Researcher: The target is the AP complex subunit sigma from Atherinomorphae. Its site combines strands, helices and loops, and the binder is a nanobody, numbered sequentially rather than by an antibody scheme.

Target sequence: MIKFVLMVNQQGQTRLSRYYESVELSRRAALEADAVRCCLSRKKDQCSFVEFKDFKLVYRQYAALIIVVGVSDGENELSIYELIHNFYSGSFR

Starting nanobody: QVQLVESGGGLVQVGGSLRLSCVVSGSIDFFLAMGWYRQAPGKRREMVADIFGGGAIIYAGSVKGRFTISRDNAKKTSYLQMNNVKPEDTGVYYCRLDSDYSYWGQGTQVTVSS

Predicted starting complex, target first:
């Protein structure tokens, strides 16, 4: 199950955050900051699956954004990793 | 300037169907997500469905299996197909576009009657 989706720019500003499970509002800013810091501390070509508190994080870094997906234990991380391309930008043309 | 205009709202019987449309106008070439939200009187606005730029879709649990979000990128339009509607689906439905900023429509009323 997808718990949340974050899209953060290179300056650390959140461009999109969506929570699909209950997360207290007071905890969201810290969660977002910790998740982003955790993902950014890894090397760019390292495995993009991380144990994080009581979730797993699957992330992908693009030129303008980092996309971070929080998932429950039952999710296939490789499937979520491939799905991240489907979260990234669309075009109207 | 970017504008979002919802249409398709109205009165629908319990168990019935309704299709909402949201047309994006203005000079905008890309997006991160398009979504549908709803607000009943006295309640907070809640997410109904999100469709992301690359096509990923996430639904609120209360509508999963009953509602379908889709989009037509050439027409800059998102759709919300509402099937098997329930009284708790009553509210104002807003479309949202996340691109360089977050944009909201003015809303369209959906009323489910028994």
């Amino acid at each position: 199950m997808i718990k949340f989706v974050l899209m953060v720019n290179q300056q650390g500003q959140t461009r999109l955050s969506r929570y699909y499970e209950s997360v207290e509002l007071s905890r969201r800013a810290a969660l977002e900051a910790d998740a982003v810091r955790c993902c950014l501390s890894r090397k760019k070509d390292q495995c993009s699956f991380v144990e994080f508190k009581d979730f797993k994080l699957v992330y992908r870094q693009y030129a303008a954004l980092i996309i971070v997906v929080g998932v429950s234990d039952g999710e296939n991380e490789l499937s979520i990793y491939e799905l991240i391309h489907n979260f990234y930008s669309g075009s109207f043309r | 300037q970017v504008q979002l205009v919802e249409s398709g709202g109205g009165l629908v019987q319990v168990g019935g169907s309704l299709r909402l449309s949201c047309v994006v106008s203005g000079s905008i070439d890309f997006f991160l997500a398009m979504g549908w939200y709803r607000q009943a009187p006295g309640k907070r606005r809640e997410m109904v469905a999100d469709i992301f730029g690359g096509g990923a879709i996430i639904y609120a649990g209360s509508v999963k299996g009953r509602f379908t979000i889709s989009r037509d990128n050439a027409k800059k339009t998102s759709y919300l197909q509402m099937n098997n509607v329930k009284p708790e689906d009553t509210g104002v439905y807003y479309c949202r576009l996340d691109s360089d900023y977050s944009y909201w429509g003015q809303g369209t009323q959906v009323t489910v009657s028994s």

What are the comparisons based on?

Modeller: Both the structures and the effects on binding are computed, not measured. Each design is compared with the best so far, called the reference.

Researcher: What does A56→P do in the nanobody's CDR2?

Modeller: It is predicted to weaken binding. Alanine rests against target N86 and F87 and makes a backbone hydrogen bond with N86. Proline lacks an amide hydrogen and restricts the backbone, which may disturb that arrangement, though its pose is uncertain.

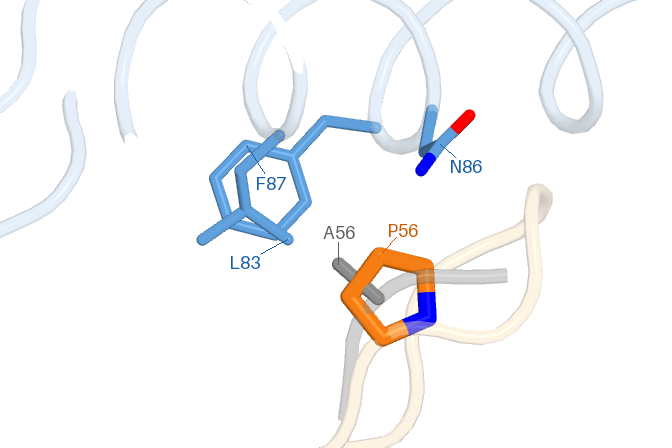
A56→P, with the old side chain gray, the new one orange, and target L83, N86 and F87 blue. These views use one predicted model apiece and draw its polar contacts as dashes; some don't hold up in repeat predictions, and the text doesn't count them.

Researcher: And D98→E, in CDR3?

Modeller: Predicted binding is essentially unchanged. Either acid touches target L16 and forms a salt bridge with R18, so the extra length seems to add nothing. The reference keeps aspartate.

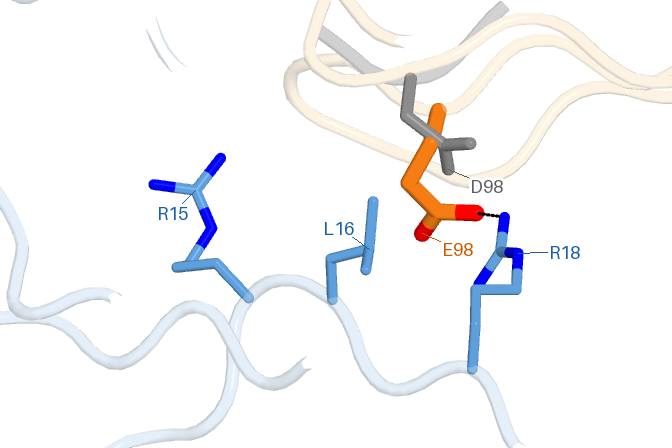
D98→E beside target R15, L16 and R18.

Researcher: What about G54→L, in CDR2?

Modeller: This design is predicted to bind much more weakly. Glycine makes backbone hydrogen bonds with target N86 and Y88. Leucine may crowd that close approach, but the variant cannot be placed reliably.

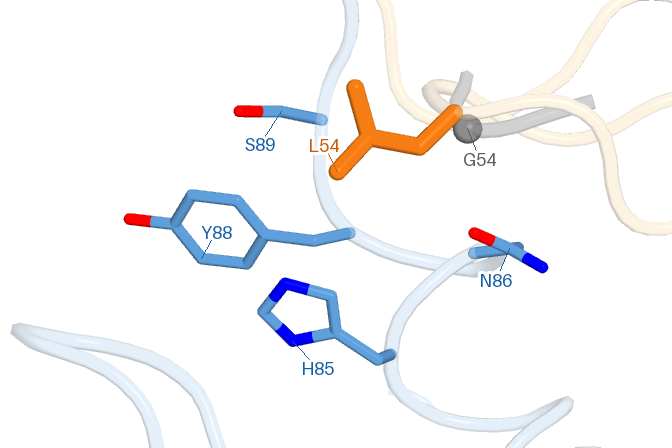
G54→L near target H85, N86, Y88 and S89.

Researcher: How does I58→N fare, further along CDR2?

Modeller: It is predicted to weaken binding greatly. Isoleucine sits against target I2, Y20 and F87, a hydrophobic patch that a polar amide probably suits poorly. No dependable pose emerges for asparagine.

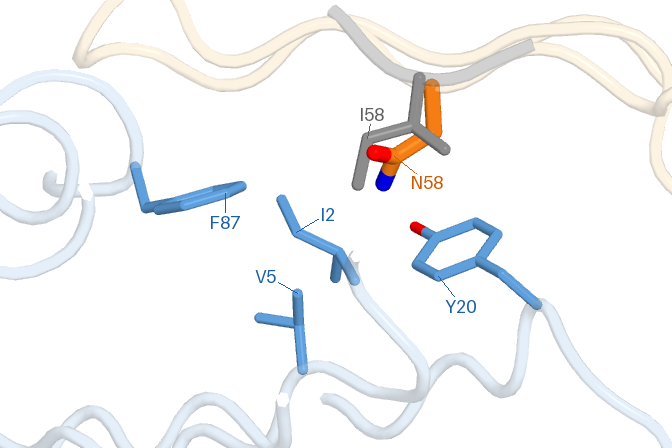
I58→N laid onto the earlier pose, with target I2, V5, Y20 and F87.

Researcher: And F52→G, in the same loop?

Modeller: Much weaker binding is predicted. The phenylalanine ring covers target V5, M7, L16 and F87. Glycine would presumably leave that nonpolar surface unfilled, although the resulting arrangement is unclear.

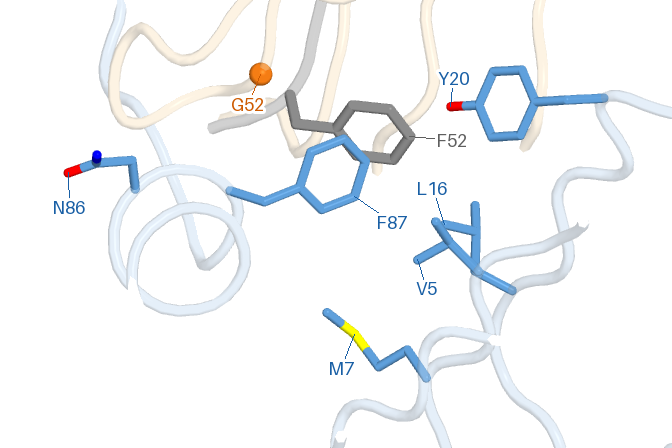
F52→G among target V5, M7, L16 and F87.

Researcher: What happens with R96→D, in CDR3?

Modeller: That substitution is predicted to strengthen binding. The nanobody's arginine lies against target R18, putting two positive charges together. Aspartate forms a salt bridge there instead, apparently turning repulsion into attraction. This design becomes the reference.

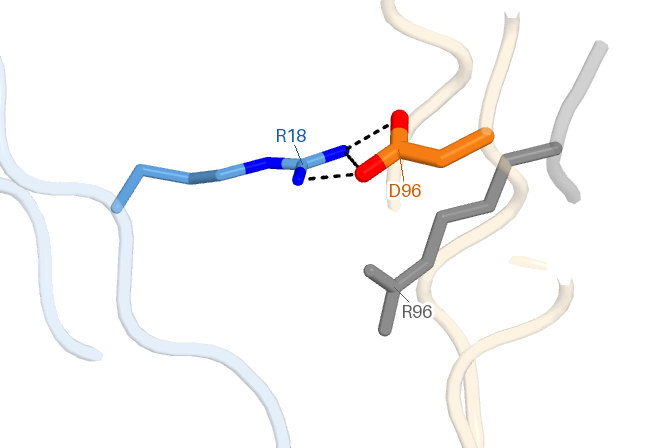
R96→D beside target R18.

Researcher: What does D98→V do on that background?

Modeller: The design is predicted to bind more tightly. With D96 present, the nanobody's D98 only grazes target R15, L16 and R18. Valine settles against L16, and nanobody S99 gains a backbone hydrogen bond to target R15. Since D96 now pairs with the target's R18, position 98 may be more useful as a hydrophobic contact than as an acid. The reference now carries R96→D + D98→V.

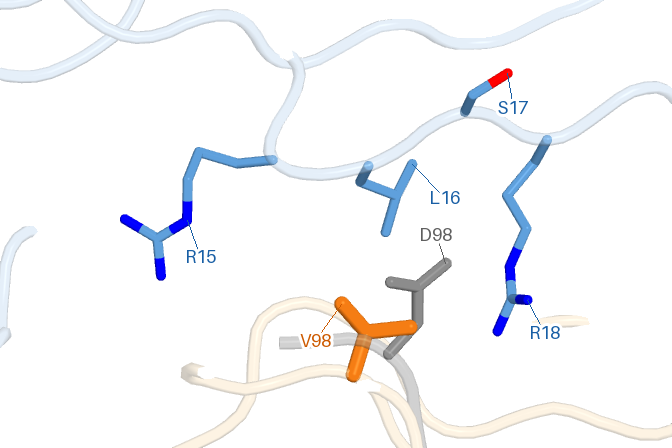
D98→V alongside target R15, L16, S17 and R18.

Researcher: And D100→Y, also in CDR3?

Modeller: It is predicted to weaken binding sharply. Aspartate forms salt bridges with target R15 and R93, whereas tyrosine merely leans on R15. The pose shifts: nanobody G54 gains a backbone hydrogen bond with target N86, but nanobody F30 leaves target R93, and nanobody L32 leaves target R15 and F92. The negative charge probably helps anchor the binder.

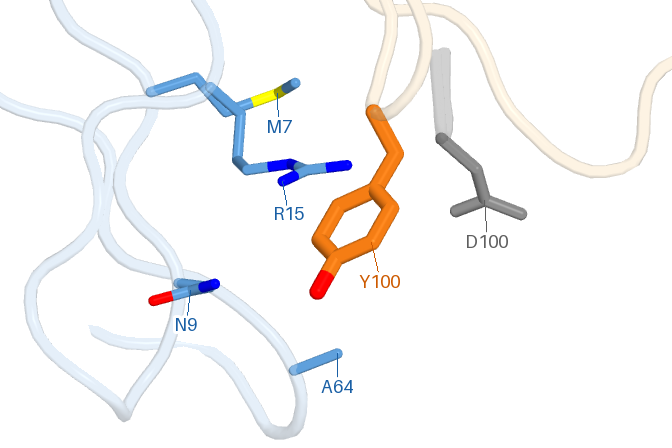
D100→Y, with the old binder laid onto the new pose near target M7, N9, R15 and A64.

Researcher: What about A33→T, in CDR1?

Modeller: This design is predicted to bind far more weakly. Alanine just brushes target L16 and R18. A branched side chain may fit badly there, but without a trustworthy pose that remains tentative.

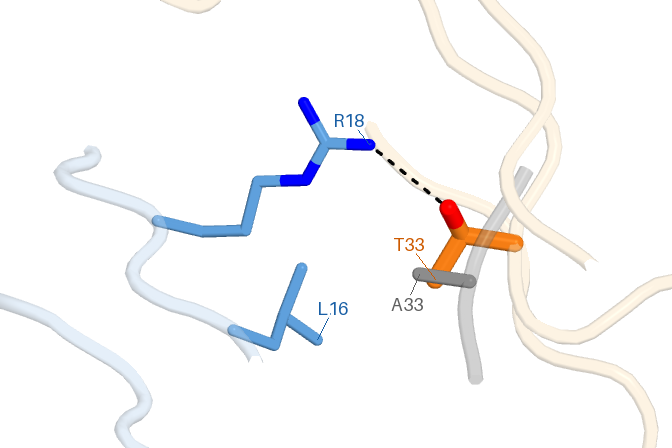
A33→T beside target L16 and R18.

Researcher: Returning to CDR2, how does G54→N do?

Modeller: The prediction is much weaker binding. In this reference, glycine's backbone hydrogen-bonds to that of target F87, while the variant has no reliable placement. Polar asparagine and nonpolar leucine fare alike, suggesting that the loop needs glycine's small size or backbone freedom.

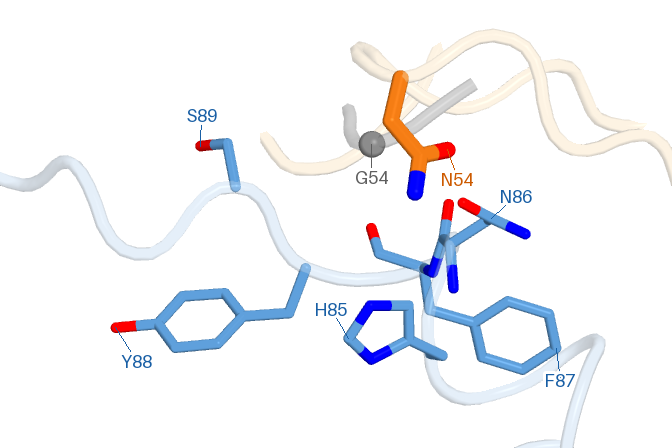
G54→N laid onto the earlier pose, near target N86, F87 and Y88.

Researcher: And F30→N, in CDR1?

Modeller: It is predicted to leave binding about the same. Phenylalanine lies against target F92 and R93; asparagine instead hydrogen-bonds to the backbone of target S91. One interaction seems to compensate for the other, and the reference retains F30.

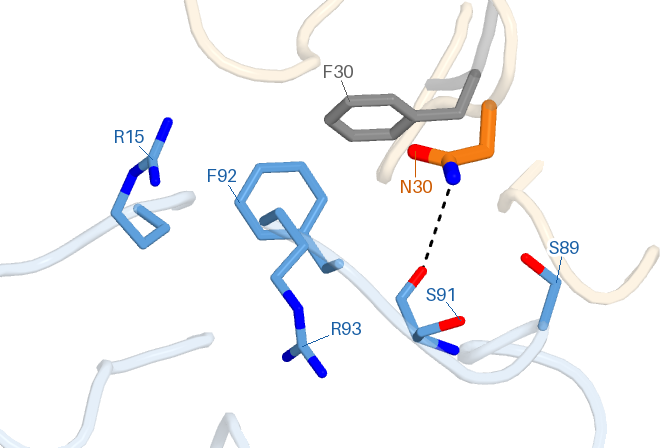
F30→N near target S91, F92 and R93.

Researcher: What does A33→I do?

Modeller: It is predicted to weaken binding. Isoleucine presses on target R18, which alanine hardly reaches, and the nanobody moves. Its D29 gains a backbone hydrogen bond with target R93, and its F30 trades R93 for target Y88 and S91, but its L32 loses target R15 and L16. Together with threonine, this suggests limited room for branching, though size alone cannot explain why threonine costs more.

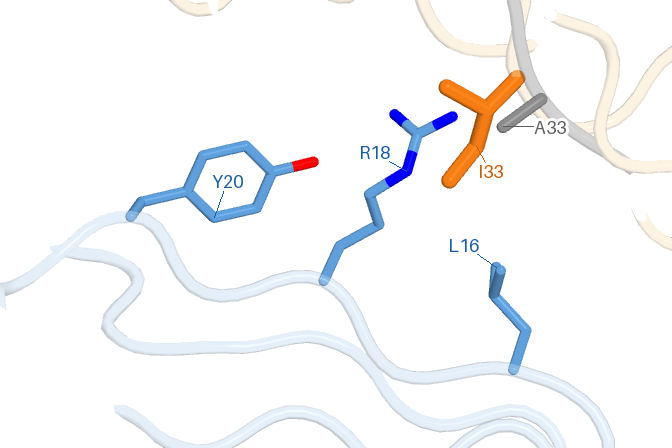
A33→I with target L16, R18 and Y20.

Researcher: How about A56→S, in CDR2?

Modeller: Binding is predicted to weaken greatly. Alanine here touches target L83, N86 and F87. Serine keeps the latter two but loses L83 and the backbone hydrogen bond with N86. Nanobody G55 also loses its bond to target N86, and nanobody L32 leaves target F92, although nanobody D29 gains a backbone hydrogen bond to target R93. Considering proline too, this position seems to need a small nonpolar side chain on an ordinary backbone.

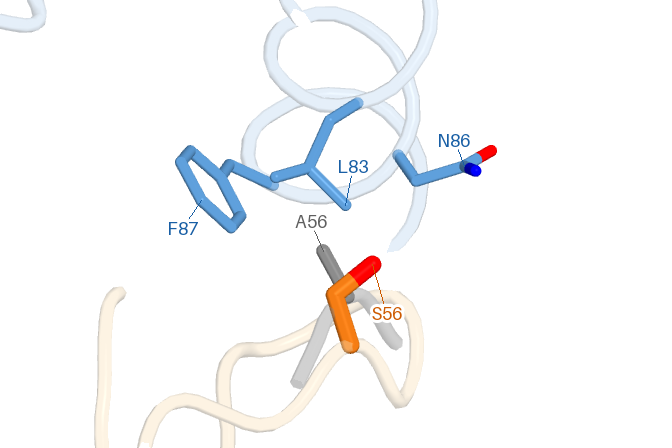
A56→S beside target L83, N86 and F87.

Researcher: And F52→L?

Modeller: This design is predicted to bind more tightly. Leucine keeps phenylalanine's contacts with target V5 and F87 while giving up M7 and L16. Nanobody A33 now meets target L16, but packing is lost between nanobody F30 and target F92 and R93, and between nanobody D50 and target R18. These contacts do not readily explain the gain. Given the glycine result, hydrophobic bulk probably matters, with leucine perhaps fitting more comfortably. The substitution joins the reference.

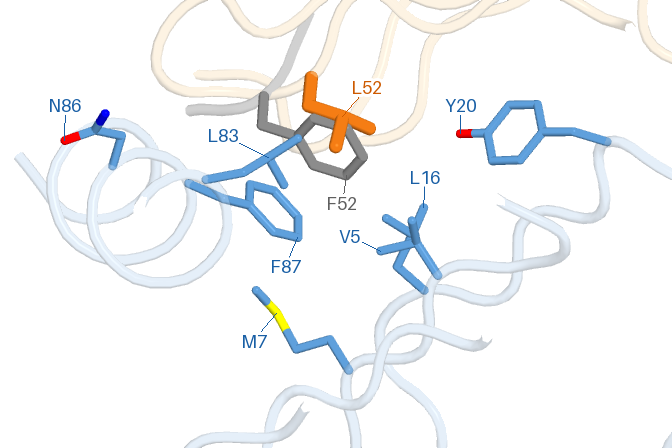
F52→L among target V5, M7, L16 and F87.

Researcher: What happens with F31→Q, in CDR1?

Modeller: It is predicted to weaken binding substantially. Phenylalanine only skims target S91, and glutamine only skims G90 and R93, so direct contacts explain little. Nanobody L32 loses target R15 and nanobody A33 loses target L16, hinting that the ring supports the loop's shape.

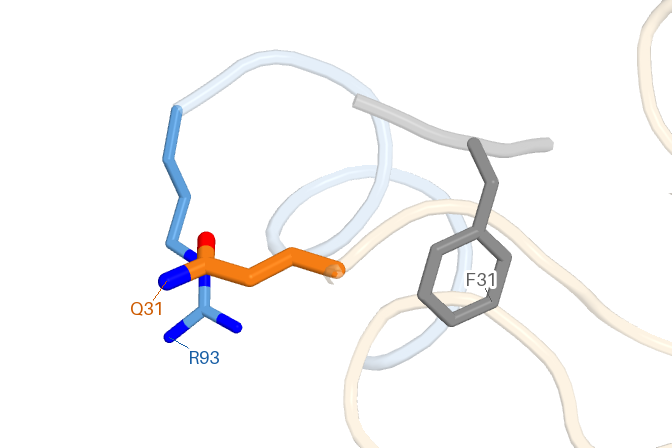
F31→Q, with the old binder laid onto the new pose near target R93.

Researcher: And next door, L32→Q?

Modeller: The design is predicted to bind far more weakly. Leucine nestles against target M7, R15 and L16. Glutamine's amide is probably a poor match for this largely nonpolar contact, though its binding geometry is unresolved.

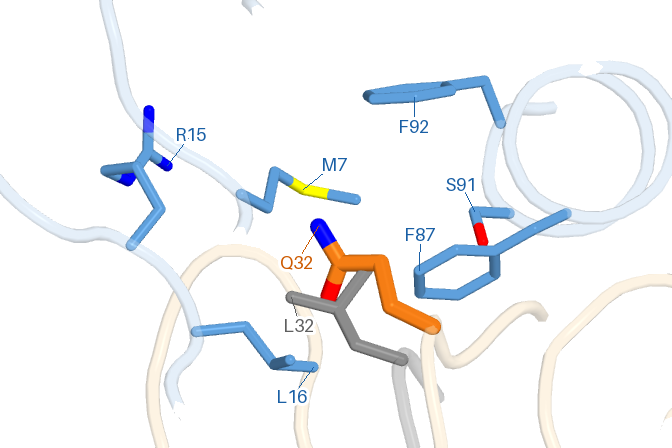
L32→Q near target M7, R15 and L16.

Researcher: What does G35→Y do, at the end of CDR1?

Modeller: Predicted binding is much weaker. Glycine lies just within reach of target R18. A large ring could crowd that arginine or the nanobody's own neighbouring residues, but the pose is too uncertain to tell.

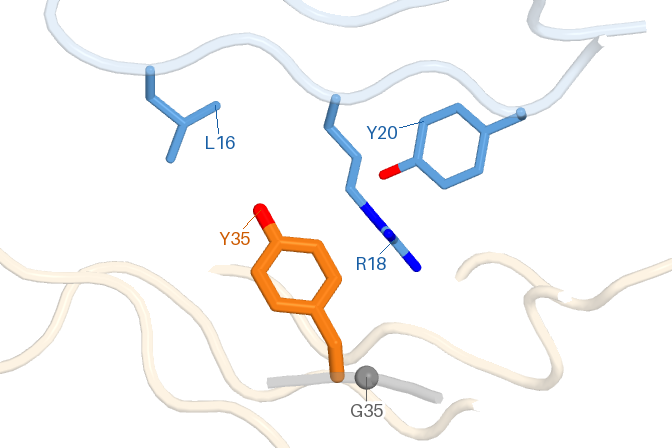
G35→Y with target L16, R18 and Y20.

Researcher: Which design comes out best overall?

Modeller: The one carrying F52→L + R96→D + D98→V. It is predicted to bind much more tightly than the starting nanobody, and its interface is modelled with confidence.

Final sequence: QVQLVESGGGLVQVGGSLRLSCVVSGSIDFFLAMGWYRQAPGKRREMVADILGGGAIIYAGSVKGRFTISRDNAKKTSYLQMNNVKPEDTGVYYCDLVSDYSYWGQGTQVTVSS

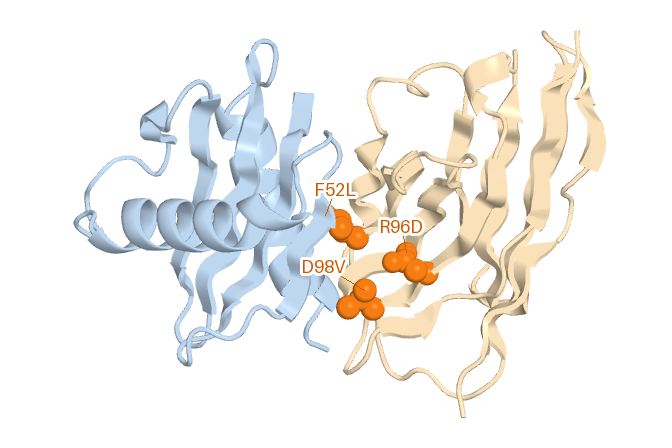
The final complex, with the target pale blue, the binder pale orange, and the side chains from F52→L + R96→D + D98→V as orange spheres.

Researcher: So what does this target want from a binder?

Modeller: The predictions favor acidic partners for target R18, surrounded by hydrophobic contacts. Nanobody D50 and D96 supply the salt bridges, and its Y37 adds a hydrogen bond. Aliphatic nanobody side chains cover the nearby surface: L32 on target M7, R15 and L16, V98 on target L16, L52 on target V5 and F87, and I58 on target I2 and Y20.

They also favor keeping the nanobody small at A33, G35, G54 and A56, and retaining its F31 and D100, although neither is a main contact in the final interface. Its position 30 tolerates either phenylalanine or asparagine. They disfavor a positive charge at binder position 96, polar replacements for its L32 or I58, removing the side chain at 52, and adding bulk where its glycines and alanines approach the target.